Client: Which surface of the target does the binder cover?

Consultant: Mainly a patch of beta strands and adjoining loops on elongation factor P, a bacterial translation factor. The binder is a nanobody. Every structure and binding verdict here is a prediction, with no experiment behind it.

Client: These are the sequences, each numbered sequentially rather than by an antibody scheme.

Target: MASFTDQIKKDMYIKIDGSVYLVTDRRYKTQGRQGGLIIFGAKNIETGQLINQTVKAGTKFEEVETSYSEMQYLYVDGESAYFMNTSTYETIPVNLEMIGDYAQYLKEGDKYLVMFYEGKPVNLRKNSTVELKVVESVDAVKGDTANSATKIVTTETGYKVKVPLFIKQGDVLVINTETGEYSGRA

Starting binder: QVQLQESGGGLVQPGGSLRLSCAASGSTSGIKMMGWYRQDPGKGRELVALIKNDGSTHYAGSVKGRFTISRDNAKNTVYLEMSSLKPEDTAVYYCNAEVKKSDYSGKFFWGQGTQVTVSS

Predicted complex (target, then binder):
Amino acid sequence: MASFTDQIKKDMYIKIDGSVYLVTDRRYKTQGRQGGLIIFGAKNIETGQLINQTVKAGTKFEEVETSYSEMQYLYVDGESAYFMNTSTYETIPVNLEMIGDYAQYLKEGDKYLVMFYEGKPVNLRKNSTVELKVVESVDAVKGDTANSATKIVTTETGYKVKVPLFIKQGDVLVINTETGEYSGRA
Amino acid sequence: QVQLQESGGGLVQPGGSLRLSCAASGSTSGIKMMGWYRQDPGKGRELVALIKNDGSTHYAGSVKGRFTISRDNAKNTVYLEMSSLKPEDTAVYYCNAEVKKSDYSGKFFWGQGTQVTVSS
Repeated sequence: MASFTDQIKKDMYIKIDGSVYLVTDRRYKTQGRQGGLIIFGAKNIETGQLINQTVKAGTKFEEVETSYSEMQYLYVDGESAYFMNTSTYETIPVNLEMIGDYAQYLKEGDKYLVMFYEGKPVNLRKNSTVELKVVESVDAVKGDTANSATKIVTTETGYKVKVPLFIKQGDVLVINTETGEYSGRA
Repeated sequence: QVQLQESGGGLVQPGGSLRLSCAASGSTSGIKMMGWYRQDPGKGRELVALIKNDGSTHYAGSVKGRFTISRDNAKNTVYLEMSSLKPEDTAVYYCNAEVKKSDYSGKFFWGQGTQVTVSS
């Protein structure tokens, strides 16, 4: 598939010199009437190596065709998280380096969209928010108001997050997955 | 290619104990992990416990401390010792085995399931 470089954006998969990269950041620089430059960072999906590139806007680049399959998250072993296709019972590893901090939000037994490129599992589709239930919280102490309007709670995946003092055990939190921060109650 | 035979289910009172067994036969040399899942009526299957060839284990939070998975590699048999059973543990329990298929995939094989019922 051919696309134009002004369409490059964060979280897009693109091919550079035969290797597939995940775009990590993107910025535009104008050159007056000569058009613009697209300046982007990208991560090699096989090696994890980061690069930066500058390309002219409006030129062709190769966007990668990917597919997704809904799979059940099973467990982590070594450097991989393992998922199962519930229709075929096939299991596959997804590299934890590609999943990144998102792995802290994965609930065993839940289903996730696993991304494939040329038949190989390469990543998950990451939602901008997730919902996690609080499993450990200390109730706010009445006299403990000095310098903190927040506390740390532990969620059902073991992920610890700073929340307002009114949050209690059993509450379901909305977490921004890019920042790891509490965004509200569900 | 891999066949799993479960046994040991039954009816038990709350607080009681059961031991499930699952014997694997057929092409067992490729098994890298065995485990137990359970299913309530109207719900999907949920993980209970896993054990890998190296003896490492994983438990669902709801059963940790009450259930123990173990494996007899010579017999290709895995056991689930269930203690302090609660009515919430009532389910069909399925044994599974994961066989490596390629560098990028494996396949789960399932038993037919054995019923565990916890009621007074």

The best design so far is the template, and every replacement is in the binder. Is E98T likely to hurt the interaction?

Consultant: Yes, it is predicted to hurt. The binder's Glu98, in the CDR3 loop, hydrogen-bonds to the target's Tyr75 and Thr91. With threonine there is no reliable placement, perhaps because a carboxylate suits those hydroxyls better.

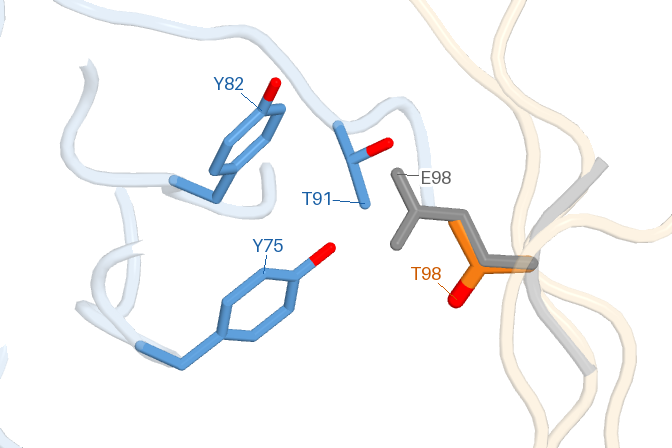
E98T near the target's Tyr75, Tyr82 and Thr91, with the old side chain gray, the new one orange and target residues blue. Only one of the repeated predictions is pictured each time, with dashes for its possible hydrogen bonds; only those that persist from model to model count as bonds in the text.

Client: Would H58R, K101H and Y104L strengthen the grip?

Consultant: No, the modelled grip weakens. In the template, His58 in CDR2 hydrogen-bonds to the target's Glu108, while CDR3's Lys101 forms a salt bridge with its Glu90 and Tyr104 rests against its Lys120. This candidate's position is uncertain, and no replacement can be singled out.

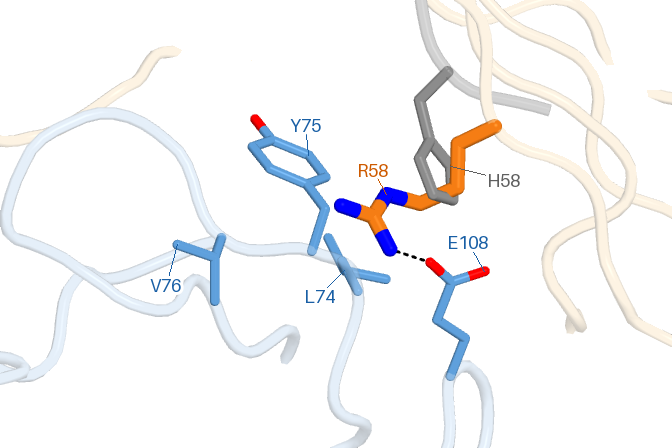
H58R near the target's Tyr75, Val76 and Glu108.

Client: Does K107L reduce binding?

Consultant: No, predicted binding increases, making this the template. CDR3's Lys107 only grazes the target from Thr88 to Thr91, whereas leucine settles against Tyr89. A nonpolar side chain probably suits that aromatic ring.

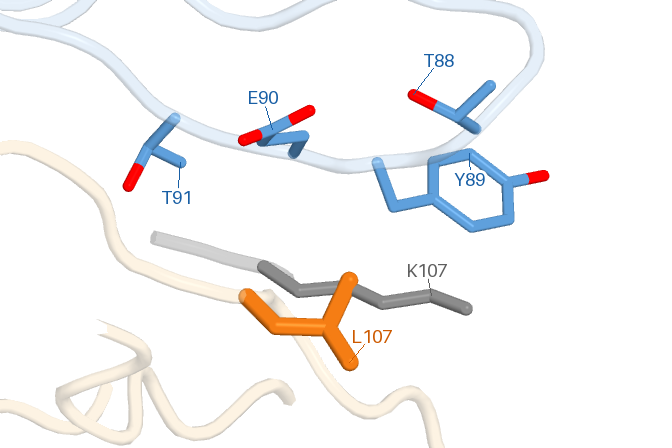
K107L beside the target's Thr88 to Thr91.

Client: Is L107E likely to hurt?

Consultant: Yes, the prediction is worse. Glutamate loses the contact with the target's Tyr89, and the binder's Phe108 loses its backbone hydrogen bond to that residue, despite new framework contacts elsewhere. Repulsion from the target's Glu90 may contribute.

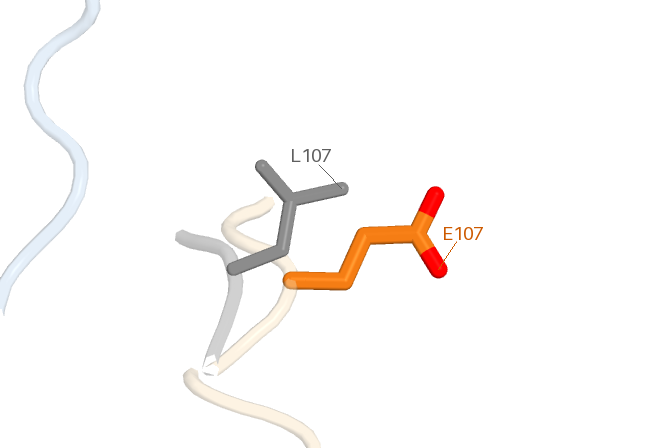
L107E, with no target residue near enough to draw.

Client: Would E98D, K101L and S102T tighten the hold?

Consultant: Yes, the computed hold tightens, and all three enter the template. The shorter Asp98 keeps the hydrogen bonds to the target's Tyr75 and Thr91 and now also lies against Tyr75. Leu101 gives up the salt bridge, and position 102 makes no lasting contact either way. The binder's Lys32 takes over from Lys52 in pairing with the target's Asp77. The credit belongs to the set.

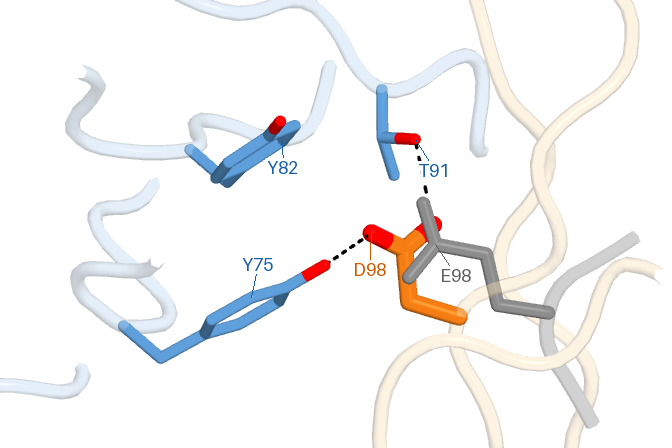
E98D near the target's Tyr75, Tyr82 and Thr91.

Client: Do D98E, L107K and F108I reduce binding?

Consultant: No, predicted binding holds about level, so the template stays. Glu98 keeps the hydrogen bonds, and Lys107 merely skims the surface. Ile108 retains the target's Met84 and Thr91 but loses phenylalanine's side-chain contacts with Leu74 and Tyr89. Gains elsewhere, including the binder's Tyr37 against the target's Leu74, may compensate.

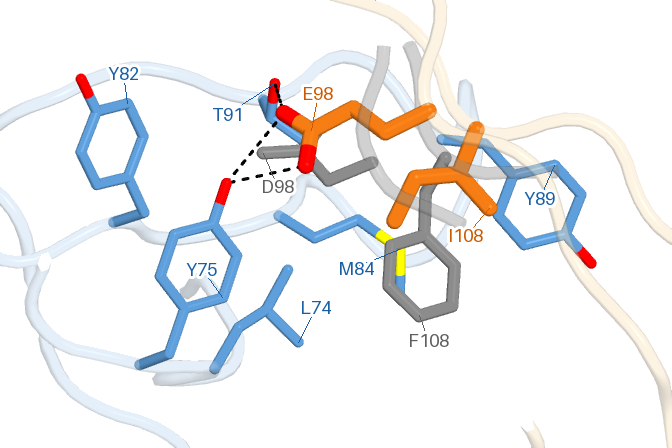
F108I and D98E near the target's Leu74, Tyr75, Met84, Tyr89 and Thr91.

Client: Is D98Q likely to damage the interaction?

Consultant: Yes, severely, by prediction, and no dependable arrangement emerges. Glutamine is about the size of the tolerated glutamate but neutral, suggesting that the charge matters for bonding to the target's Tyr75 and Thr91.

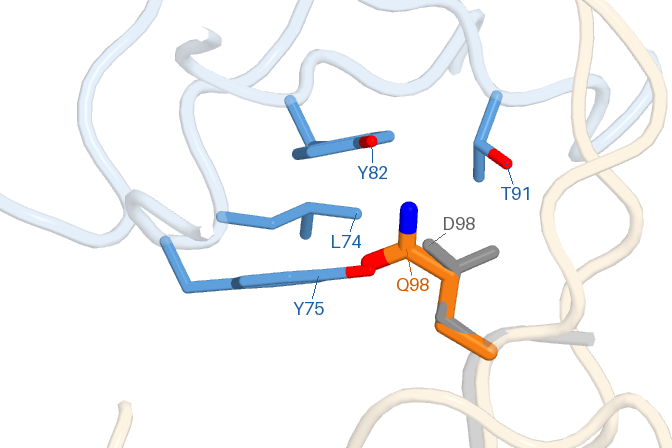
D98Q near the target's Tyr75, Tyr82 and Thr91.

Client: Would Y104W and F108L strengthen the grip?

Consultant: No, it is expected to weaken. Trp104, like the tyrosine, only brushes the target's Ile92 and Pro93. Leu108 keeps the backbone bond to the target's Tyr89, but its side chain holds only Met84, letting go of Leu74, Tyr89 and Thr91. Either replacement could be responsible.

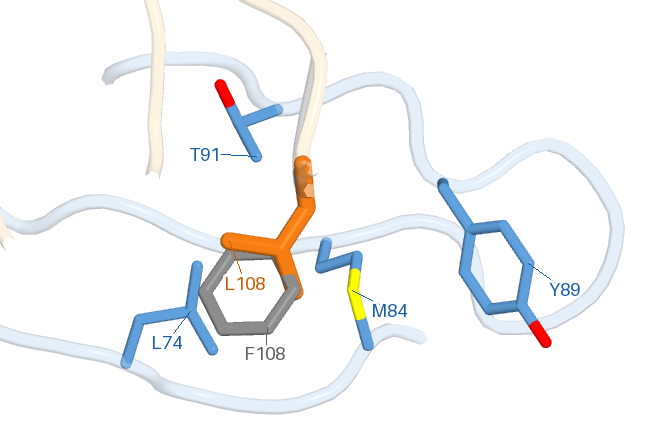
F108L near the target's Leu74, Met84, Tyr89 and Thr91.

Client: Do G106E, L107F and F108N reduce binding?

Consultant: Yes, predicted binding falls sharply, leaving the placement unresolved. The binder's Gly106 and Phe108 pair backbone to backbone with the target's Thr91 and Tyr89, like a neighboring strand. Glutamate may crowd that pairing, and polar asparagine may cover the nonpolar patch poorly, but neither is separable from L107F.

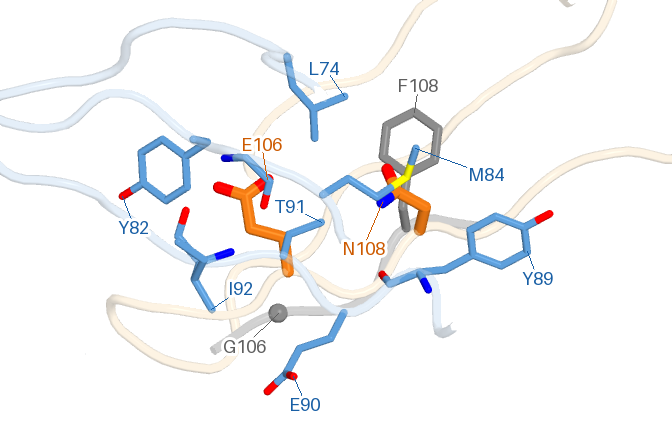
F108N and G106E near the target's Leu74, Met84, Tyr89 and Thr91.

Client: Are M33S and F108L likely to hurt?

Consultant: No, they should actually help, and both join the template. In CDR1, Ser33 gives up methionine's contact with the target's Tyr75. Leu108 holds the target's Met84 and Thr91 and keeps its backbone bond. The binder shifts, losing its Lys32 contacts while framework Tyr37 meets the target's Leu74 and Met84, and Arg45 bonds to its Gln72. Smaller side chains may permit this seating, though F108L fared worse with Y104W, so context appears to matter.

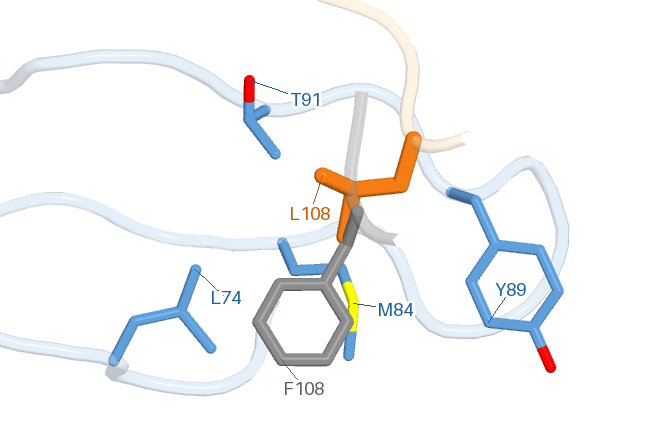
F108L beside the target's Leu74, Met84, Tyr89 and Thr91.

Client: Would D98E, S105R and L108I improve the hold?

Consultant: No, the modelled hold loosens. Glu98 adds a hydrogen bond to the target's Tyr75, and Ile108 matches leucine's contacts. Arg105, however, loses serine's hydrogen bond to the target's Glu90 and forms no salt bridge in exchange. That may contribute, as may lost framework contacts with the target's Leu74 and Met84.

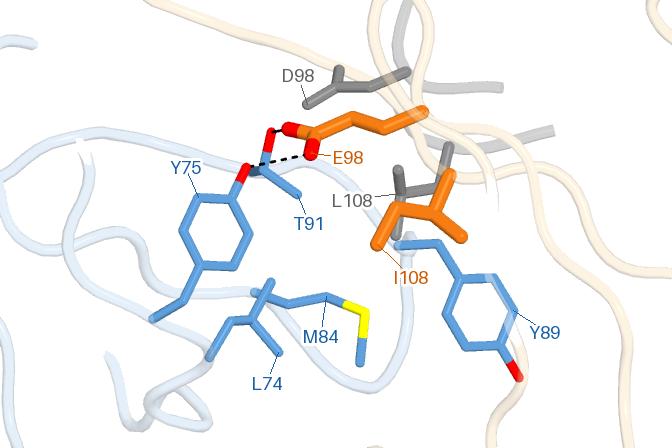
L108I and D98E near the target's Tyr75, Met84, Tyr89 and Thr91.

Client: Do L50I, Y59R and D98Y reduce binding?

Consultant: Yes, heavily in the prediction, with no trustworthy placement. In CDR2, the template's Leu50 leans on the target's Tyr75, and Tyr59 hardly reaches its Glu108. A bulky, neutral ring replacing Asp98 is a plausible cause, though not isolated.

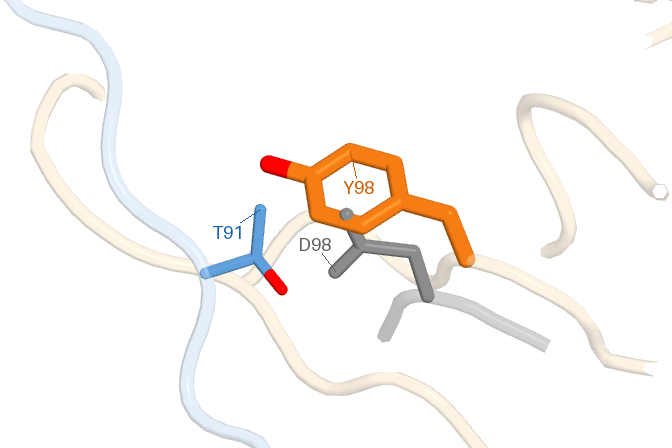
D98Y near the target's Thr91.

Client: Are Y104N and L107K likely to hurt?

Consultant: Yes, the predicted loss is large. The template's Tyr104 now nestles among the target's Ile92, Pro93, Lys120 and Pro121 and hydrogen-bonds to the Gly119 backbone. Asparagine barely reaches this site, and the binder's Ser105 loses its bond to the target's Glu90. Lys107 actually gains contact with the target's Tyr89 and Glu90, so the missing ring seems the likelier cause.

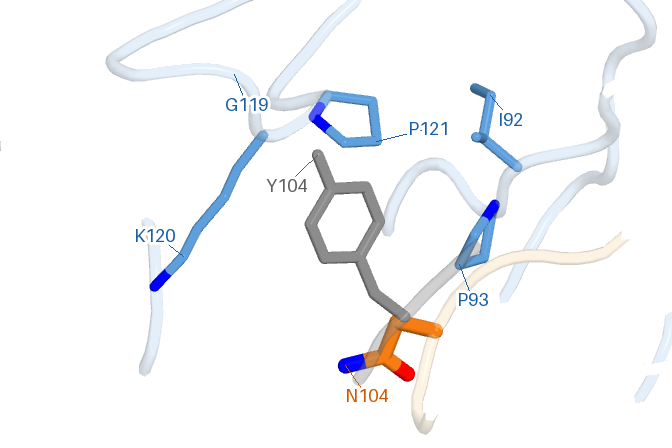
Y104N near the target's Ile92, Pro93, Gly119, Lys120 and Pro121.

Client: Would H58W and D98S strengthen the grip?

Consultant: No, the computed grip is far weaker, and the binder's position is unclear. Its His58 sits against the target's Tyr75 and Asp77, where tryptophan may be too large, while serine removes the carboxylate bonded to the target's Thr91.

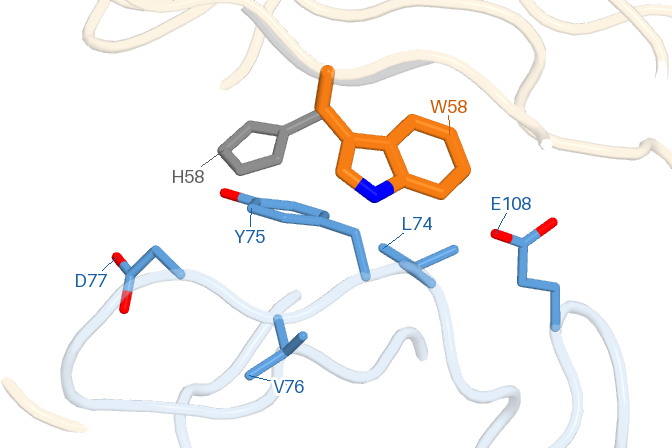
H58W near the target's Tyr75, Asp77 and Glu108.

Client: Do K52H, Y104L and L108Q reduce binding?

Consultant: Yes, predicted binding drops steeply, without a credible arrangement. CDR2's Lys52 bonds to the target's Tyr75 and Asp77, and the shorter, mostly neutral histidine is unlikely to keep that salt bridge. The candidate also removes the ring at 104 and puts a polar group by the target's Met84. Any of these could matter.

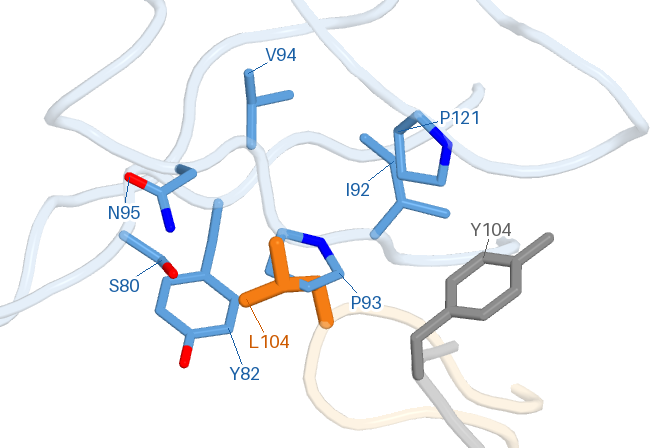
Y104L near the target's Ile92, Pro93 and Pro121.

Client: Is Y59R alone likely to hurt?

Consultant: No, the interaction probably stays about the same in the model, and the template stands. Tyrosine only grazes the target's Glu108, and arginine finds no lasting partner. This points to L50I or D98Y for the earlier loss.

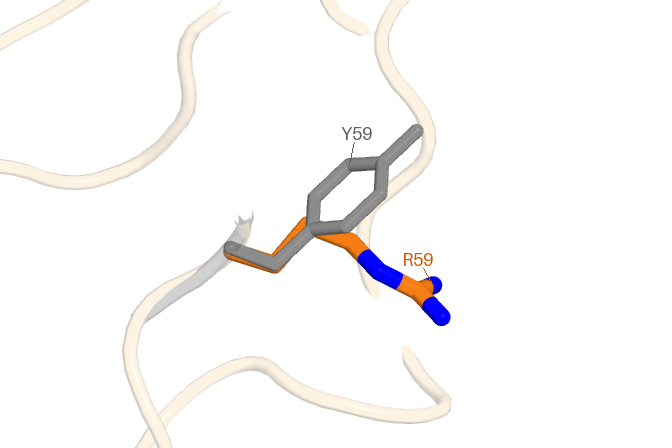
Y59R, with no target residue close enough to show.

Client: Would D98E, G106S and L107K tighten the hold?

Consultant: No, it is predicted to be much weaker. Ser106 keeps the backbone pairing with the target's Thr91 but loses glycine's additional bond to it. Glu98 slips away from that threonine too, and Lys107 stays marginal. D98E and L107K were tolerated in an earlier combination, which casts suspicion on serine without proving it.

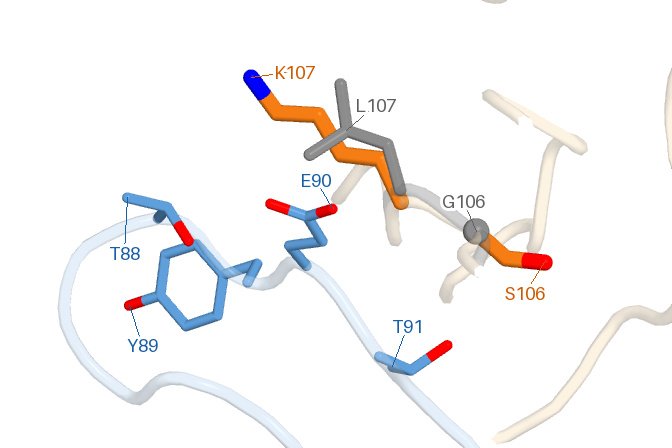
G106S and L107K beside the target's Thr88 to Thr91.

Client: Which design is best overall?

Consultant: The one carrying M33S, E98D, K101L, S102T, K107L and F108L. It is predicted to bind far better than the start, with moderate confidence in the interface.

Final binder: QVQLQESGGGLVQPGGSLRLSCAASGSTSGIKSMGWYRQDPGKGRELVALIKNDGSTHYAGSVKGRFTISRDNAKNTVYLEMSSLKPEDTAVYYCNADVKLTDYSGLLFWGQGTQVTVSS

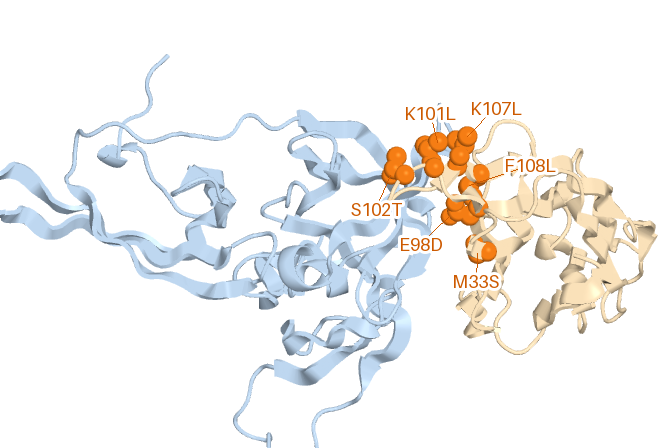
The whole final complex, target pale blue and binder pale orange, with side chains that differ from the start as orange spheres.

Client: What does this target want from a binder?

Consultant: The predictions favor CDR3 running along the target's Tyr89 to Thr91, with glycine at binder position 106 and a nonpolar side chain at 108 over the target's Met84. They favor an acid at 98, aspartate in the best design, facing the target's Thr91, and leucine at 107. Ser105 bonds to the target's Glu90, and Tyr104 fills the site by its Pro93 and Pro121.

Around the target's Leu74, Tyr75 and Asp77, the favored design keeps nonpolar cover from Tyr37, Leu47 and Leu50, together with His58 and the positive Lys52. The predictions disfavor neutral residues at 98 and glutamate at 107. Less certainly, since these come in combinations, they argue against replacing Gly106 or Tyr104, or making position 108 polar.